The target was a DUF1801 domain-containing protein from Methanobacteriales.

Target sequence: MAERVKLDEYLGDYPRDIQILSRKLRDLILDIEPEFDEVIRWNNLTYGRGKMLMAIVIHKKHLNLEFANGRSLVESGFPLEGTGKNLRHLKILTEPDLESDLLRKIIKKIHRNRFK

Starting nanobody, numbered sequentially along the chain: QVQLVESGGGSVQAGGSLRLSCAASGQTSSIFAMGWFRQAPGKEREGVAALVVANGRTYYADSVKGRFTVSLDNAKNTVYLQMNSLKPEDTALYYCAAGLSRFADWQNANEWDYWGQGTQVTVSA

A model of the two together, with the target as the first chain:
């Protein structure tokens, strides 16, 4: 069975707008990838199966969705931010950002790459 | 490549203190986290403490919380483990480790990328 975090306990002290964004982003990830485990790594909600592939990183007024193989995603044409070797992220400021076609395409790309 | 060199091990009476050091060299800009593991005879290597380089956040095993402090000197690329109120149960070979991945489980030794040779800590009753 896929692992899940007690989300209410994890989010308990964060501002309400951050809690709403986090729950919605998490629900989107698990809708596309229902087989992913949800665990806490380095204080972040982290997702993958076997290998961890993405994480929700909470900042004061926004979230970053971070990708373990982010350089590969940029090479595939996705406009991600970050200057690290492989780590890249997408910034989520508001609920409309969660409805973006870009976000869904990235998560689906990660799903397809997992089976190759 | 990253090279890690530990120092500061030794023998001490219970209740005493020691400070371990670990100097990192080579491609250190790639390091996400540094940490300390220990291995007592007949036991598996266990995570003791870890520190995220970019933001200084720290993590500790329950058995050492309140007694051990991990810290980083960024200018020297050196991580420290201050061990206070030492107990005979803390006797072990202590290893420094460096990890490249923010997606790793900090307590799982298999998910760390570089290791030092270890330094012995012996705590007598």

Every structure described here, and every gain or loss, was computed rather than measured.

The first variant carried A104S in the binder's CDR3, where Ala104 made a backbone hydrogen bond to target Trp42. Predicted affinity was far lower, and the starting sequence remained the working design. No reliable binding arrangement emerged, so the contacts could not explain the cost of one added hydroxyl.

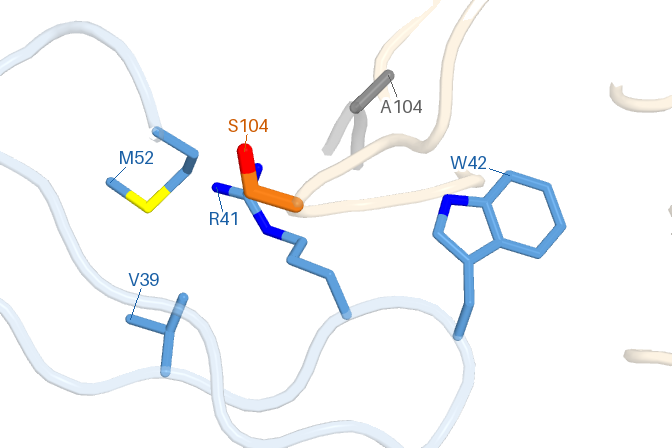
A104S is overlaid on the earlier pose near target Arg41 and Trp42, with the old side chain gray, the new one orange and target residues blue. These views use one predicted model apiece and draw its polar contacts as dashes; some don't hold up in repeat predictions, and the text doesn't count them.

W106K replaced a CDR3 tryptophan that lay against target Trp42. This variant outperformed the starting sequence in silico and became the working design. Lys106 still leaned on the same target ring. Lysine can meet an aromatic face with its methylene chain or its positive charge, which may explain why the contact survived, though not why the design improved.

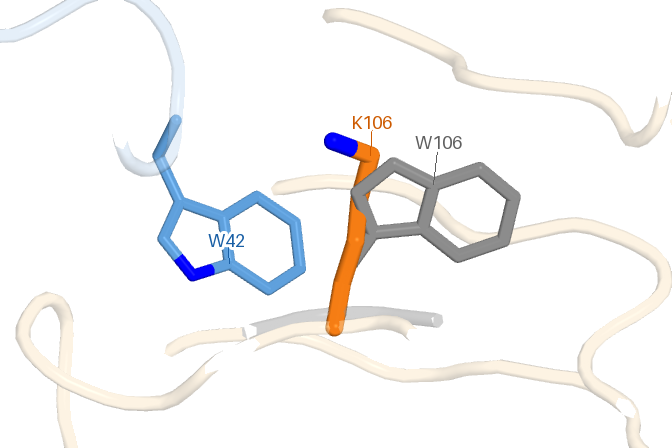
W106K is shown beside target Trp42.

R57K/Y59Q altered CDR2, where Arg57 touched target Asn43, while Tyr59 contacted target Trp42 and Asn43 and hydrogen-bonded to the latter. The calculation strongly disfavored the pair, and it was dropped. The binder could not be placed with confidence. Loss of the aromatic ring or of the flat guanidinium group could have been responsible.

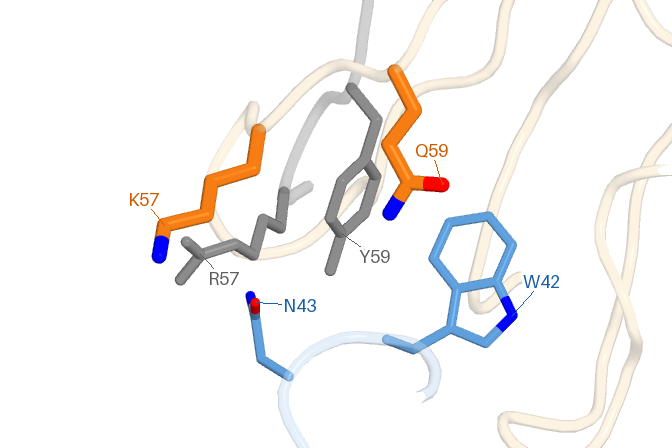
R57K/Y59Q is shown with target Trp42 and Asn43.

Y59L/E111D changed the same tyrosine along with CDR3 Glu111, which in the working design formed a salt bridge with target Arg41. By the model, this variant was much less likely to bind, and it was set aside. Its position on the target was uncertain. Leucine cannot supply tyrosine's hydrogen bond and aspartate has less reach than glutamate, so either mutation may have contributed.

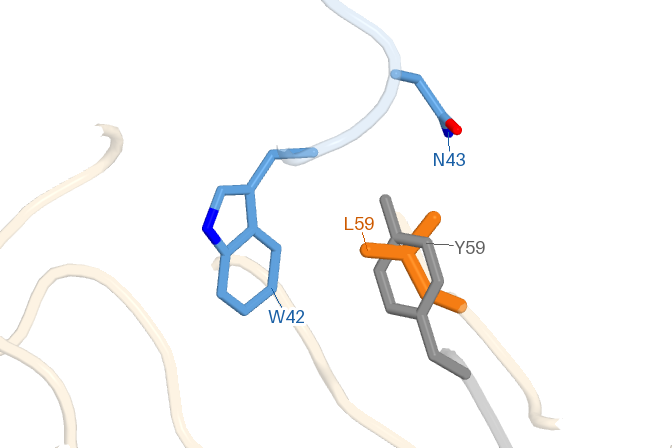
Y59L appears next to target Trp42 and Asn43.

A104S/E111D combined two mutations already tried, at the alanine bonded to target Trp42 and the glutamate paired with target Arg41. The variant was superior by the score, and both mutations joined Lys106 in the working design. Ser104 kept the backbone hydrogen bond to target Trp42 and added another to that residue, while Asp111 made no steady contact. The added bond plausibly helped, but A104S alone had fared poorly in the starting sequence, so any benefit seemed to depend on the surrounding loop.

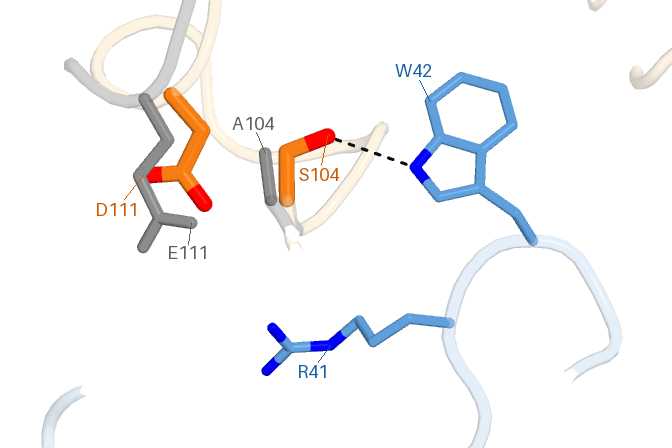
A104S/E111D is drawn with target Arg41 and Trp42.

D105E/K106W lengthened the CDR3 aspartate resting against target Arg41 and restored tryptophan in place of the lysine beside target Trp42. It underperformed badly in silico and was not kept. With no dependable complex to inspect, the effects of the longer acid and the bulkier ring could not be separated.

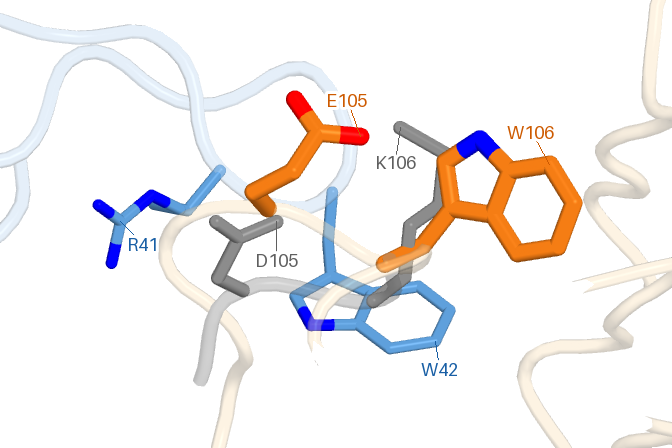
D105E/K106W is superimposed on the earlier pose, with target Arg41 and Trp42.

R102I/D105E paired that longer acid with replacement of CDR3 Arg102, which touched target Val57 and formed a salt bridge with target Glu66. Predicted affinity was much lower, leaving the working design unchanged. Ile102 met target Leu87, and Glu105 stayed against target Arg41. Elsewhere, binder Phe103 gained contact with target Leu53, but binder Tyr59 lost its hydrogen bond to target Asn43. The pair may have shifted the binder at the expense of CDR2.

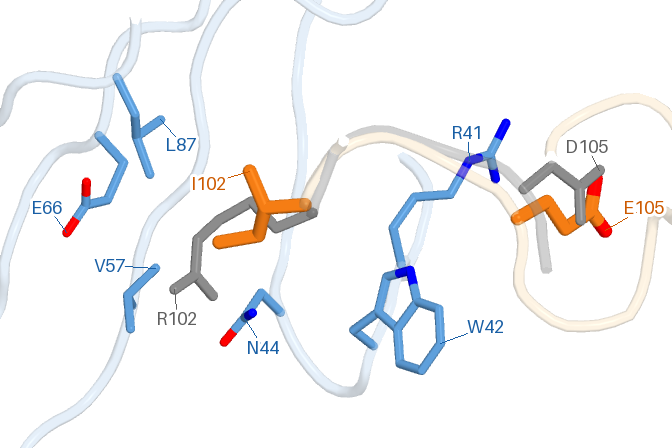
R102I/D105E is shown among target Arg41, Val57, Glu66 and Leu87.

K106W was next made alone, replacing the lysine that lay on target Trp42. The result was far inferior by the score, and Lys106 stayed. No well-defined complex was predicted. Tryptophan apparently suited this version of CDR3 poorly, which could also account for the outcome of D105E/K106W.

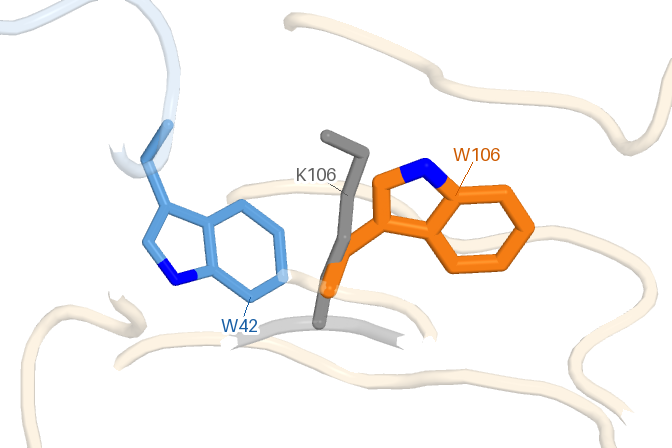
K106W is laid onto the earlier pose beside target Trp42.

S104K put a long, cationic side chain in place of the serine hydrogen-bonded to target Trp42. The model judged binding far less likely, so serine was retained. The variant found no convincing placement, perhaps because a position previously held by small residues had no room for lysine.

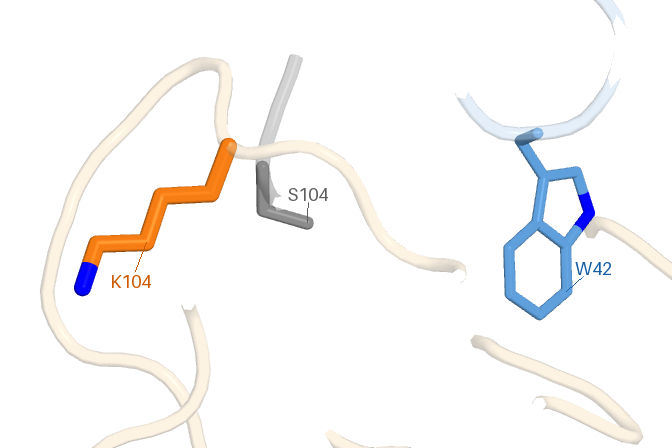
S104K is drawn alongside target Trp42.

F103N replaced the CDR3 phenylalanine that nestled among target Met52, Met54, Ala55, Glu66, Phe67, Ala68 and Leu87 and made a backbone hydrogen bond to target Arg41. It was heavily disfavored by the calculation and discarded. The binding geometry became uncertain. A small, polar amide would probably fill this largely nonpolar pocket poorly and be costly to strip of water.

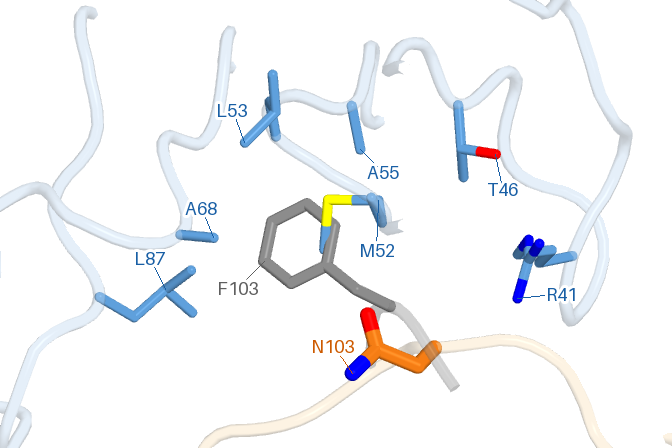
F103N is shown among target residues including Met52, Ala55, Ala68 and Leu87.

R102I/K106W removed both the arginine paired with target Glu66 and the lysine against target Trp42. Predicted affinity was higher, and this became the working design. Ile102 contacted target Glu66 and Leu87 without a salt bridge, and Trp106 lay against target Trp42. Since K106W alone had been strongly disfavored, isoleucine made the difference when Trp106 was present, possibly through nonpolar contact with the target leucine. Yet R102I/D105E had made that contact too and fared poorly, so the benefit appeared conditional on neighboring residues.

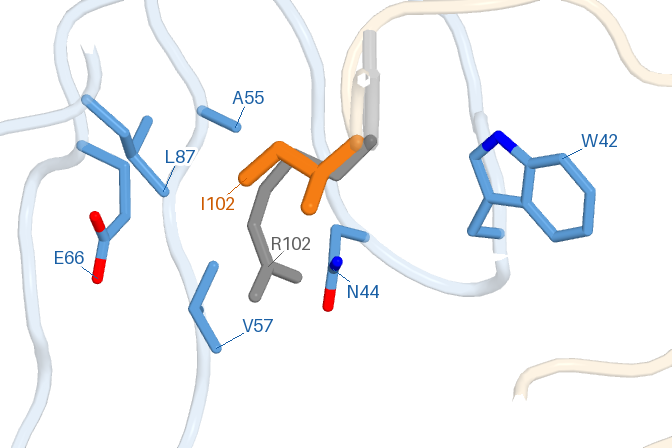
R102I appears with target Val57, Glu66 and Leu87.

F32M/V52F changed Phe32 in CDR1 and Val52 in CDR2, both of which bordered target Trp42. The variant greatly underperformed in silico and was abandoned. Phe52 maintained that contact, whereas Met32 lost it and only grazed target Leu87. The enclosure around the target tryptophan may have been opened on one side or crowded on another.

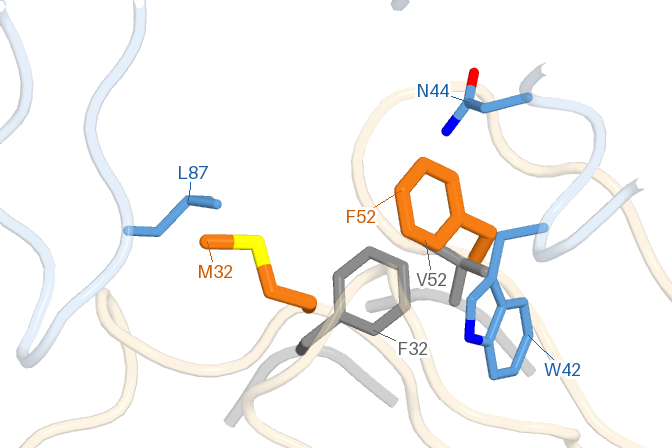
F32M/V52F is shown with target Trp42, Asn44 and Leu87.

S101F enlarged a CDR3 serine that made only glancing contact with target Trp42. By the score it was markedly inferior, and it was not adopted. The model gave no trustworthy complex. The ring may have disturbed the loop, since a residue with little target contact need not have free space around it.

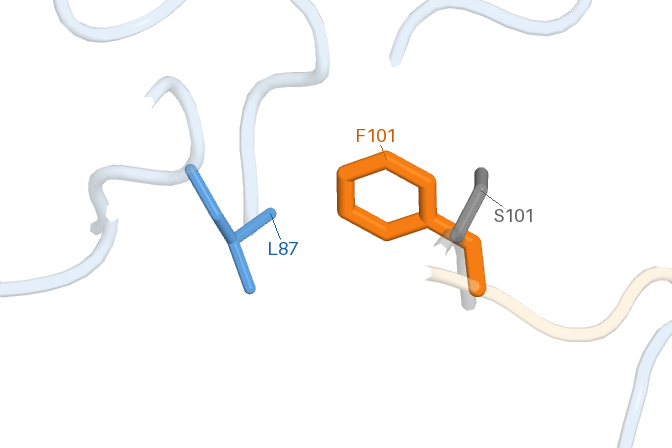
S101F is overlaid on the earlier pose near target Leu87.

F103Y/W112N added a hydroxyl to the binder's pocket-filling phenylalanine and replaced CDR3 Trp112, which rested on target Trp42. Binding was much less likely by the model, and neither mutation was carried forward. No clear docking arrangement remained. Burial of a polar group, loss of an aromatic contact, or both could explain the decline.

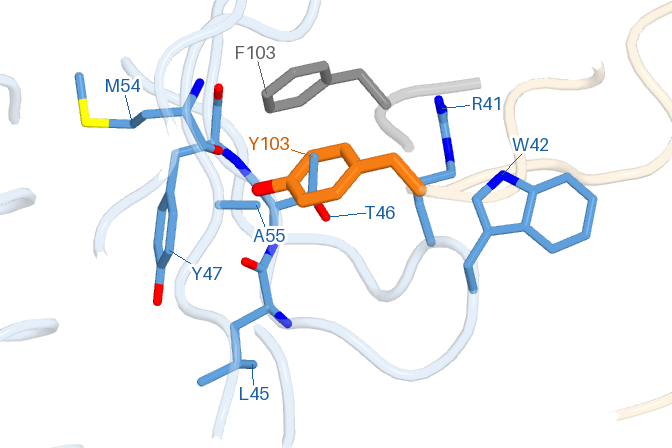
F103Y is placed on the earlier pose, with target Thr46, Met54 and Ala55 among the residues drawn.

F103M/D111E exchanged the same phenylalanine for methionine and lengthened Asp111, which just brushed target Arg41. The calculation disfavored it by a wide margin, so the working design stood. The binder's placement was again unresolved. Because Glu111 had been compatible with earlier complexes, the likelier cause was flexible methionine substituting poorly for a rigid ring, although this was not tested alone.

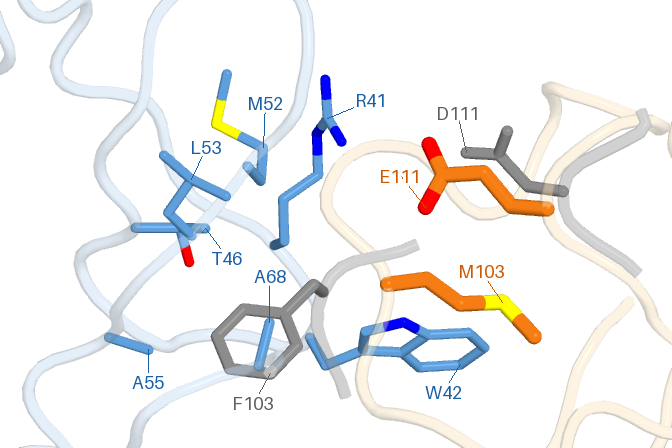
F103M/D111E is superimposed on the earlier pose near target Arg41, Met52, Leu53 and Ala55.

F32V/Y59I put branched aliphatic residues in place of two binder aromatics that flanked target Trp42, the tyrosine also hydrogen-bonding to target Asn43. Predicted affinity was far lower, and the variant was rejected. Val32 now touched target Leu87, and Ile59 touched only target Asn43. Binder Ser29 gained a hydrogen bond to target Thr83, and binder Asn55 reached target Ile58 and His59. Meanwhile, CDR3 lost the contacts of Ile102 with target Leu87 and Asp105 with target Arg41, along with the added Ser104 hydrogen bond. The binder seemed to have shifted once the rings were gone, and its new contacts apparently did not compensate.

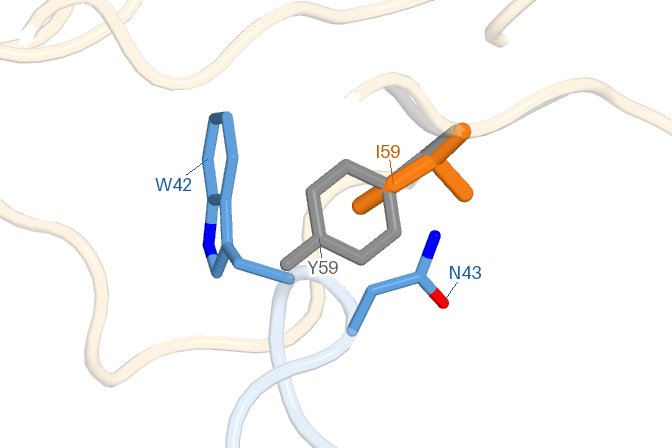
Y59I is shown by target Trp42 and Asn43, with the old binder laid onto the new pose.

The best design overall carried R102I/A104S/E111D, with position 106 back at its original tryptophan. Its predicted affinity was far higher than that of the starting nanobody, and its interface was modelled with confidence.

Final sequence: QVQLVESGGGSVQAGGSLRLSCAASGQTSSIFAMGWFRQAPGKEREGVAALVVANGRTYYADSVKGRFTVSLDNAKNTVYLQMNSLKPEDTALYYCAAGLSIFSDWQNANDWDYWGQGTQVTVSA

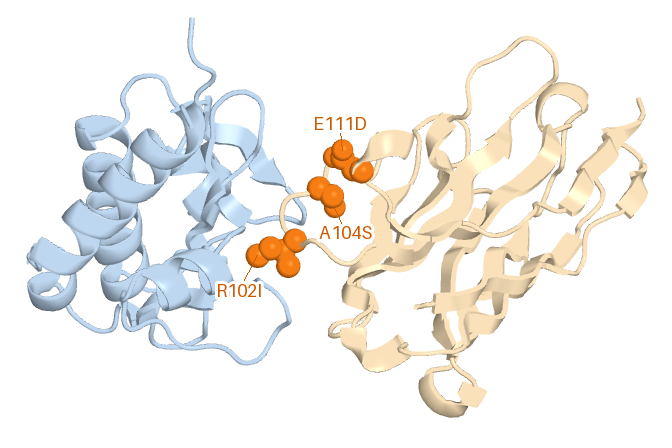
The whole final complex shows the target in pale blue and the binder in pale orange, with the R102I/A104S/E111D side chains as orange spheres.

The predictions favored a binder that enclosed target Trp42 and filled the pocket around target Met52, Met54, Ala55, Phe67 and Leu87. The enclosure drew on all three CDRs, with aromatic residues at binder positions 32, 59, 106 and 112 and compact nonpolar ones at 33, 50 and 52. The pocket was best served by binder Phe103. A small residue suited position 104, where serine could add a hydrogen bond to target Trp42. Binder Arg57 and Tyr59 engaged target Asn43, and binder Asp105 lay against target Arg41.

The calculations argued against replacing binder Phe103, introducing bulk at 101 or 104, or stripping the rings from 32, 59 or 112, although the evidence on those three rings came only from paired mutations. Salt bridges to target Glu66 and Arg41 were dispensable. Within CDR3, the model's preferences applied to combinations: Lys106 was favored alongside Arg102, while the best result joined Trp106 with Ile102, Ser104 and Asp111.